Our starting design is a helical minibinder of 92 residues, which rests its third and fourth helices against a zinc finger protein from Methanococcaceae.

Here is the target: MEPWTLRKKSRCYNCGQLVDHTIEIYPNQVFVRCSNCRITRSYVIKTVYIDRGDVIEEEKNRRHLYDNWLLEKEAECSNCKKHTFHDILITVAGVYIRCRSCRFTRYYRFYLIYREG

And here is the starting binder: DVREEIREIIEKLREVAKNKEPSKKFLKELRKLLKEVKRDIERKNPKGESERADRLVAYLNEALHYAAHIRDDEDYFKLIDKTIDLFEEVLQ

Every structure and outcome we discuss is a computational estimate, and none has been measured.

On binder helix 3, Glu62 hydrogen-bonds to the backbone of a target loop carrying Leu65 and Tyr66. The binder's His65 and Tyr66 lean on that same loop. Nearby, binder Asp54, Asp85 and Glu89 form salt bridges with target Arg109, Arg63 and Arg62, respectively. We compare each mutant with the baseline, the best design so far.

## Mutant 1

We begin with alanine 58 to glutamine, glutamate 62 to aspartate and lysine 78 to glutamate. Predicted affinity falls. The mutant cannot be placed reliably, so we reason from the old contacts: aspartate may be too short to reach the target's backbone, and glutamine may crowd target Ala93 and Phe110.

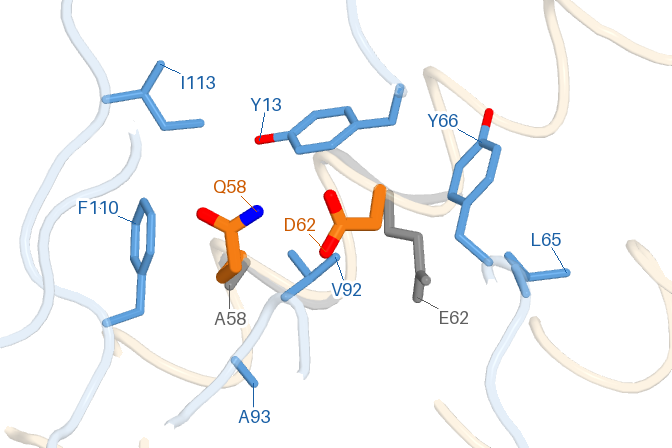
Binder Asp62 and Gln58 are overlaid on the baseline pose near target Tyr66 and Phe110, with old side chains gray, new ones orange and target residues blue. These views use one predicted model apiece and draw its polar contacts as dashes; a bond that most other predictions lack is treated as absent in the text.

## Mutant 2

Changing glutamate 62 to lysine, alanine 63 to glutamine and glutamate 89 to serine is expected to hurt. The new pose is uncertain, but lysine's side chain cannot accept hydrogen bonds as glutamate does, and serine has no charge to offer target Arg62.

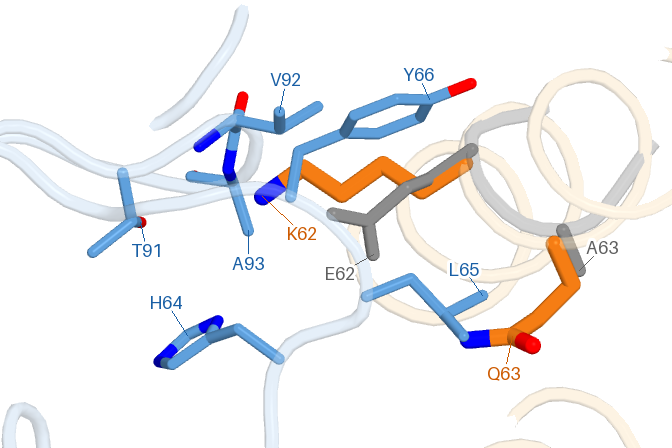
Binder Lys62 and Gln63 appear on the baseline pose beside target Leu65, Tyr66 and Val92.

## Mutant 3

With alanine 58 to methionine, tyrosine 59 to phenylalanine and lysine 82 to isoleucine, predicted affinity is lower. No dependable pose emerges. Phenylalanine lacks the hydroxyl that presumably bonds to target Glu59, and methionine may be too bulky for alanine's spot.

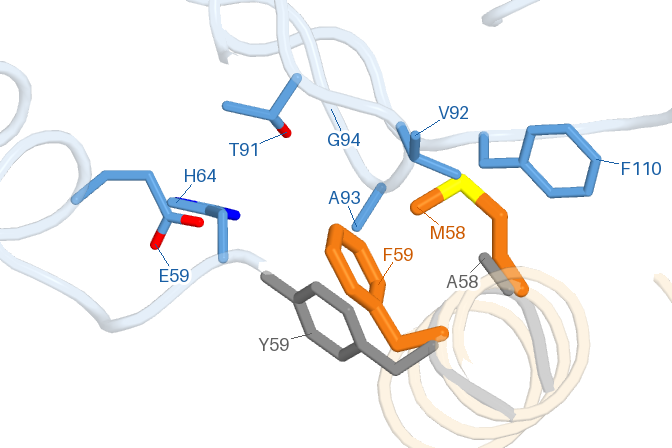
Binder Phe59 and Met58 are laid onto the baseline pose near target Glu59, Ala93 and Phe110.

## Mutant 4

Now take histidine 69 to arginine, lysine 82 to tyrosine and valine 90 to isoleucine. Predicted affinity rises sharply, and all three mutations enter the baseline.

Binder Tyr82, on helix 4, gives up lysine's hydrogen bond to the backbone of target Arg63, but lies against target His64 as well as Arg63 and Leu65. Binder Arg69 only grazes the target, Ile90 makes no lasting contact, and Glu51 gains a hydrogen bond to target Thr47. A broad ring covering the loop is a plausible explanation, though we cannot separate the mutations.

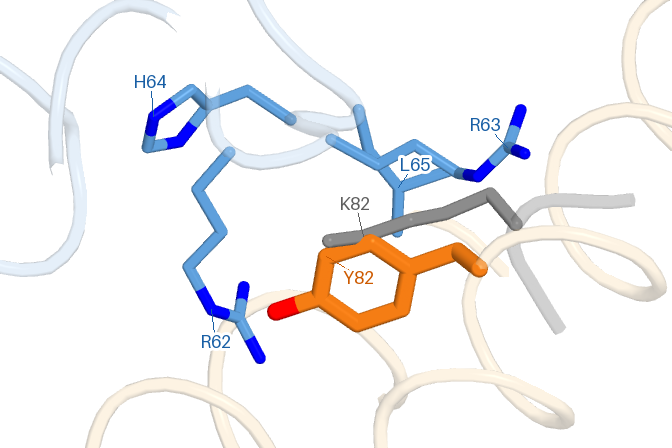
Lysine 82 to tyrosine is shown with target Arg62, Arg63, His64 and Leu65.

## Mutant 5

This mutant combines glutamate 51 to aspartate, glutamate 62 to phenylalanine and glutamate 89 to lysine, and is predicted to bind far worse. Its placement is unresolved. In the baseline, binder Glu62 hydrogen-bonds to the backbone of target Leu65 and Tyr66, which a phenyl ring cannot do. Lysine may also repel target Arg62.

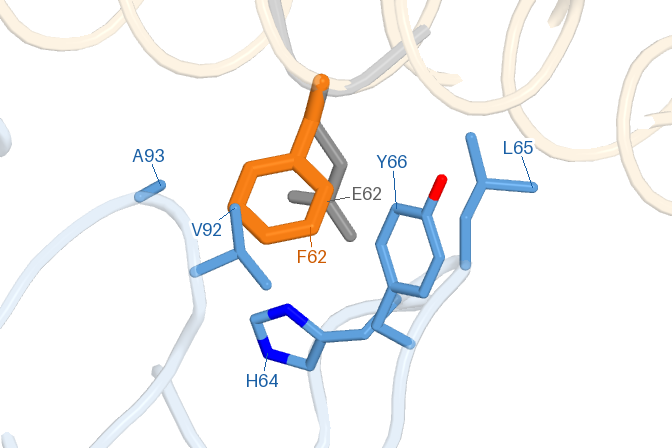
Binder Phe62 is superimposed on the baseline pose by target Leu65, Tyr66 and Val92.

## Mutant 6

Together, glutamate 62 to tyrosine, arginine 69 to tyrosine and tyrosine 82 to threonine are computed to be very unfavorable. Without a trustworthy pose, we can only suspect that the binder loses two holds on the target loop: glutamate's hydrogen bonds and the ring at position 82.

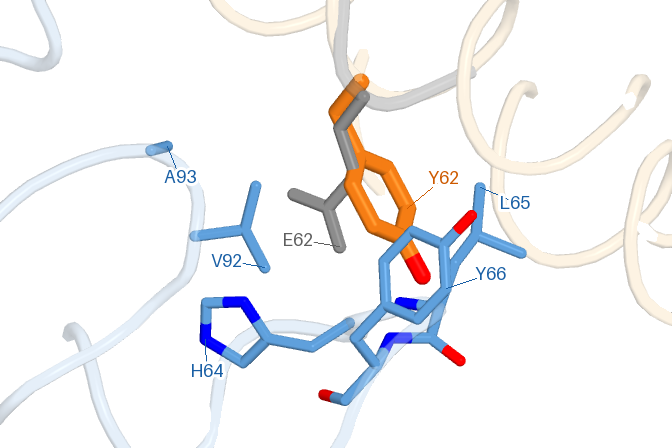
Binder Tyr62 is set on the baseline pose near target His64, Leu65 and Tyr66.

## Mutant 7

Next come histidine 65 to phenylalanine, aspartate 81 to glutamate and glutamate 89 to tryptophan. Predicted affinity falls. Binder Phe65 reaches target Ile113 but forfeits the hydrogen bond to target Tyr66. Binder Trp89 rests on target Arg62 without a salt bridge, and binder Glu81 merely brushes target Arg63.

Elsewhere, hydrogen bonds from binder Glu51 and Tyr66 disappear, while binder Arg55 pairs with target Glu59. The added contacts apparently fail to repay the polar ones lost.

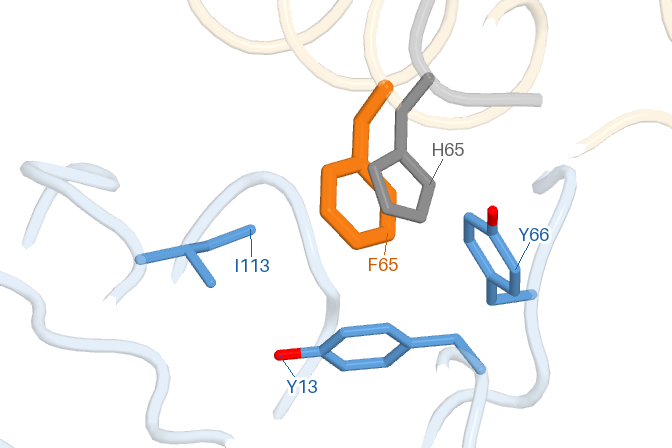
Histidine 65 to phenylalanine is shown among target Tyr13, Tyr66 and Ile113.

## Mutant 8

With glutamate 51 to serine, leucine 79 to isoleucine and leucine 86 to glutamine, predicted affinity is much lower. The pose is uncertain. Serine may fall short of target Thr47, but both leucines only skim the target in the baseline, so contacts explain little of this large drop.

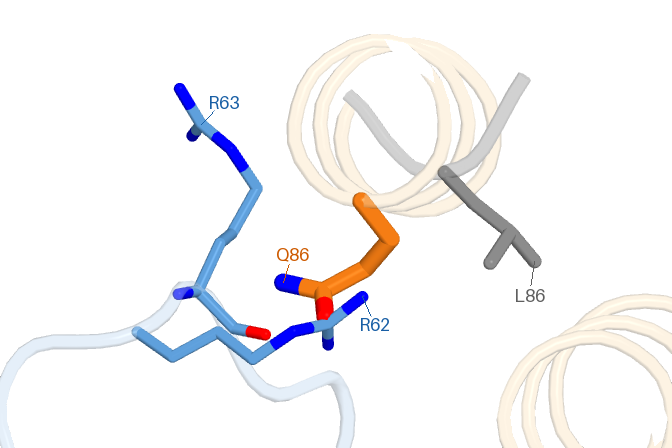
Binder Gln86 is overlaid on the baseline pose beside target Arg62 and Arg63.

## Mutant 9

Mutating glutamate 62 to asparagine, tyrosine 66 to tryptophan and leucine 79 to valine is expected to hurt greatly. All three positions border target Leu65. We have no firm pose, but the shorter, neutral asparagine may miss the target's backbone, and tryptophan may crowd the loop.

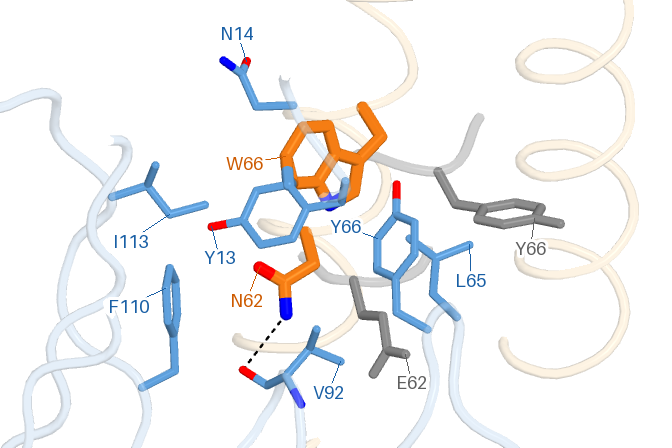
Binder Asn62 and Trp66 are drawn with target Tyr13, Leu65 and Tyr66.

## Mutant 10

Here we have glutamate 62 to lysine, histidine 65 to glutamine and aspartate 85 to alanine, and predicted affinity falls steeply. The new contacts are unknown. Both of the first two mutations replace hydrogen-bond partners of target Tyr66, and alanine cannot keep the salt bridge to target Arg63.

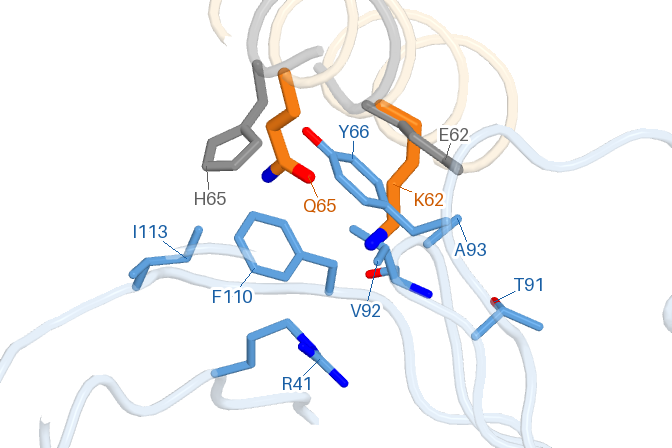
Binder Lys62 and Gln65 are placed on the baseline pose near target Tyr66, Val92 and Phe110.

## Mutant 11

Carrying glutamate 51 to aspartate, aspartate 54 to arginine and aspartate 85 to asparagine, this mutant is predicted to bind far worse. In the baseline, binder Asp54 forms salt bridges with target Lys46 and Arg109. Arginine still touches both, but brings positive charge close to target Arg109.

Meanwhile, binder Asp51 loses target Thr47, and binder Asn85 hardly reaches target Arg63. Binder Lys78 regains its hold on target Leu65, but the poorer charge match probably outweighs that.

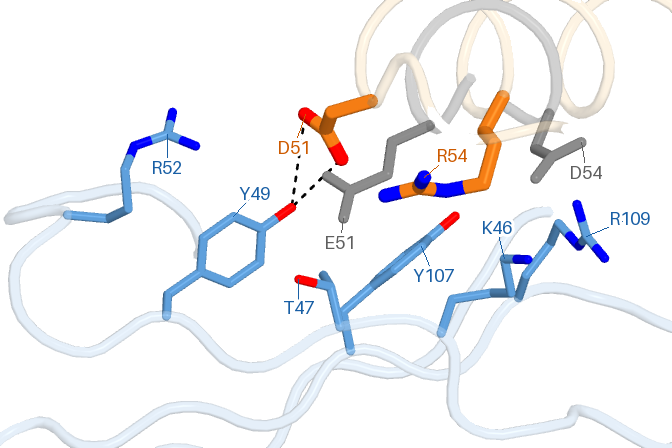
Binder Arg54 and Asp51 appear with target Lys46, Thr47 and Arg109.

## Mutant 12

With proline 22 to serine, lysine 47 to histidine and leucine 56 to tyrosine, predicted affinity is higher, and we carry all three forward. None of these positions steadily contacts the target, in the baseline or the mutant. Binder Lys78 gains a hydrogen bond to the backbone of target Leu65, so the effect may be indirect, but the contacts do not tell us how.

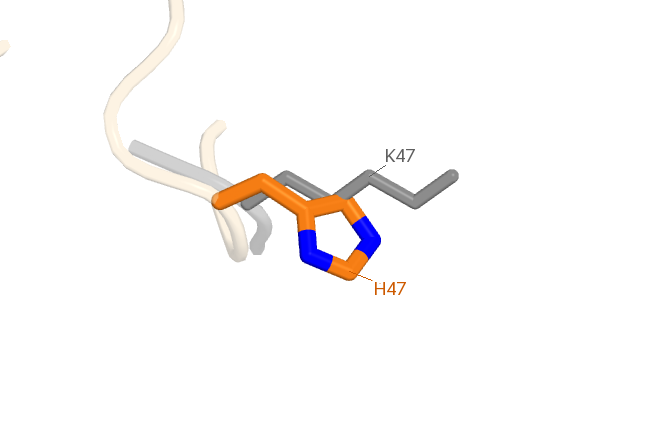
Lysine 47 to histidine is shown, with no target residue near enough to draw.

## Mutant 13

Changing lysine 25 to glutamate, asparagine 61 to glutamate and alanine 68 to proline is computed to be favorable, and this mutant becomes the baseline. On helix 3, binder Asn61 only grazes target Phe110, whereas glutamate packs against it and forms a salt bridge with target Arg109. The other two positions make no steady contact, so this charge pair is the likeliest cause, though it is never tested alone.

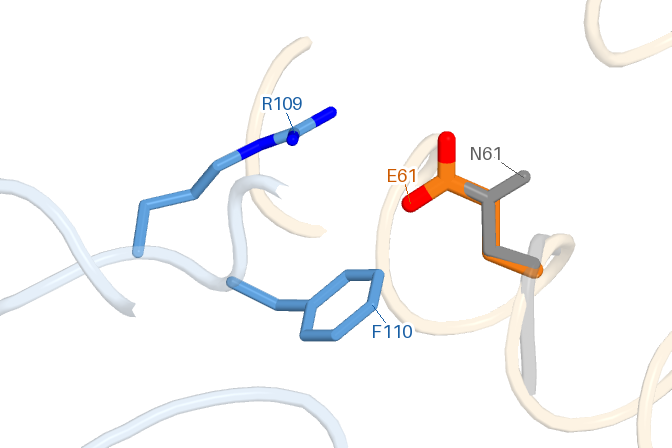
Asparagine 61 to glutamate is shown beside target Arg109 and Phe110.

## Mutant 14

Consider alanine 63 to isoleucine, leucine 79 to arginine and glutamate 89 to valine. Predicted affinity falls sharply, and the pose is unreliable. Arginine would put a charge where leucine makes a nonpolar contact with target Leu65, and valine removes the partner charge for target Arg62.

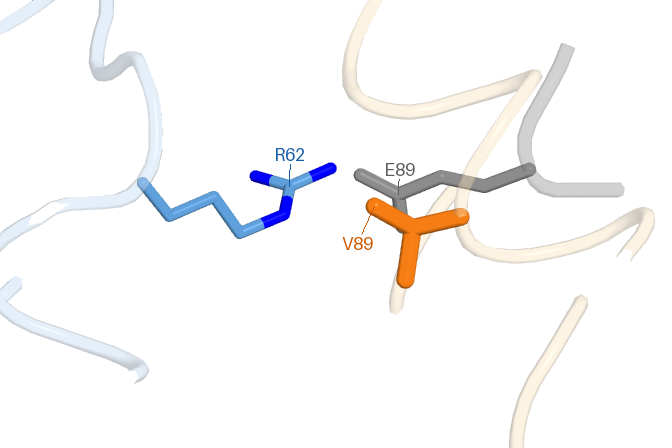
Binder Val89 is laid onto the baseline pose next to target Arg62.

## Mutant 15

The combination of histidine 65 to alanine, leucine 86 to tyrosine and glutamate 89 to aspartate is expected to hurt badly. No clear placement results. Alanine removes the ring that meets target Tyr13 and Tyr66, and aspartate, though still acidic, may not reach target Arg62.

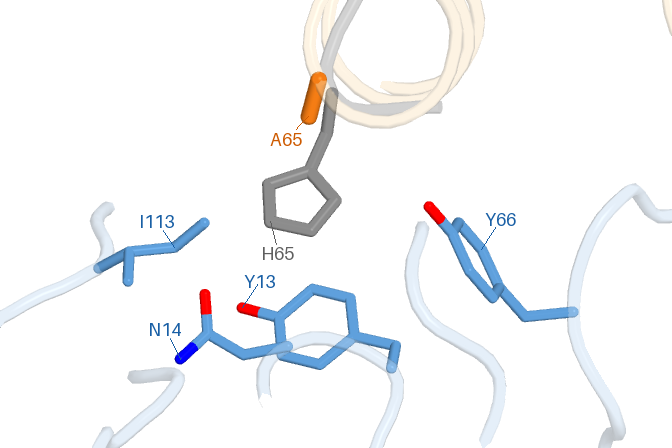
Binder Ala65 is overlaid on the baseline pose near target Tyr13 and Tyr66.

## Mutant 16

With glutamate 51 to methionine, histidine 65 to isoleucine and tyrosine 66 to tryptophan, predicted affinity is far lower. The pose is in doubt, but methionine and isoleucine are unlikely to replace the hydrogen bonds to target Tyr49 and Tyr66, and tryptophan may again be too large.

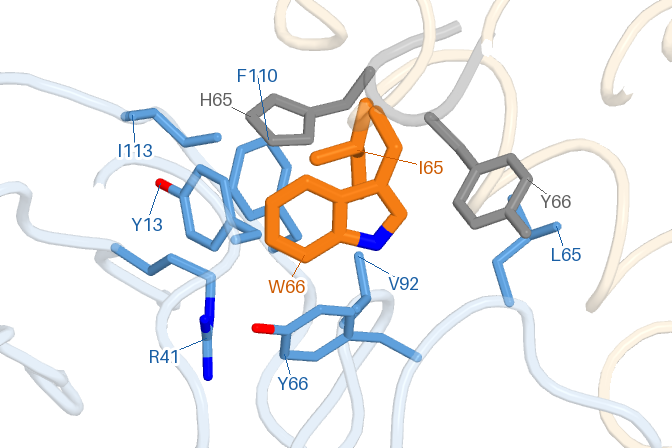
Binder Trp66 and Ile65 are drawn with target Tyr13, Leu65 and Tyr66.

## What this target wants

The best design overall is mutant 13, which also carries the mutations of mutants 4 and 12. It is predicted to bind far better than the start, with a confidently modelled interface.

Here is its sequence: DVREEIREIIEKLREVAKNKESSKEFLKELRKLLKEVKRDIERKNPHGESERADRYVAYLEEALHYAPRIRDDEDYFKLIDYTIDLFEEILQ

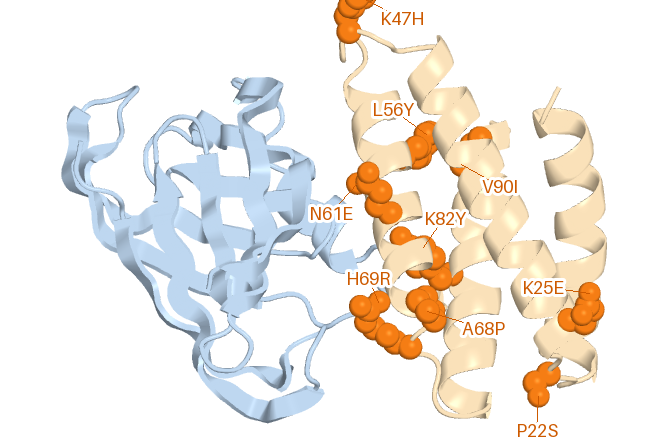
The whole final complex shows the target in pale blue and the binder in pale orange, with side chains that differ from the start as orange spheres.

Because the mutations come in groups, our lessons about single positions are inferences. First, the predictions favor a close fit to the target loop from Arg62 to Tyr66. On the binder, that means glutamate at 62 for backbone hydrogen bonds, histidine at 65, tyrosines at 66 and 82, lysine at 78 and leucine at 79. Every mutant replacing binder Glu62 is predicted to bind worse.

Second, they favor acids opposite the target's positive charges: binder Asp54 by target Lys46, and binder Glu61, Asp85 and Glu89 facing target Arg109, Arg63 and Arg62. They also favor keeping binder Glu51 and Tyr59 as hydrogen-bond partners, and a small side chain at 58. They argue against shortening, neutralizing or reversing the interface acids, and against trading the polar contacts at binder positions 62, 65 and 89 for hydrophobic bulk.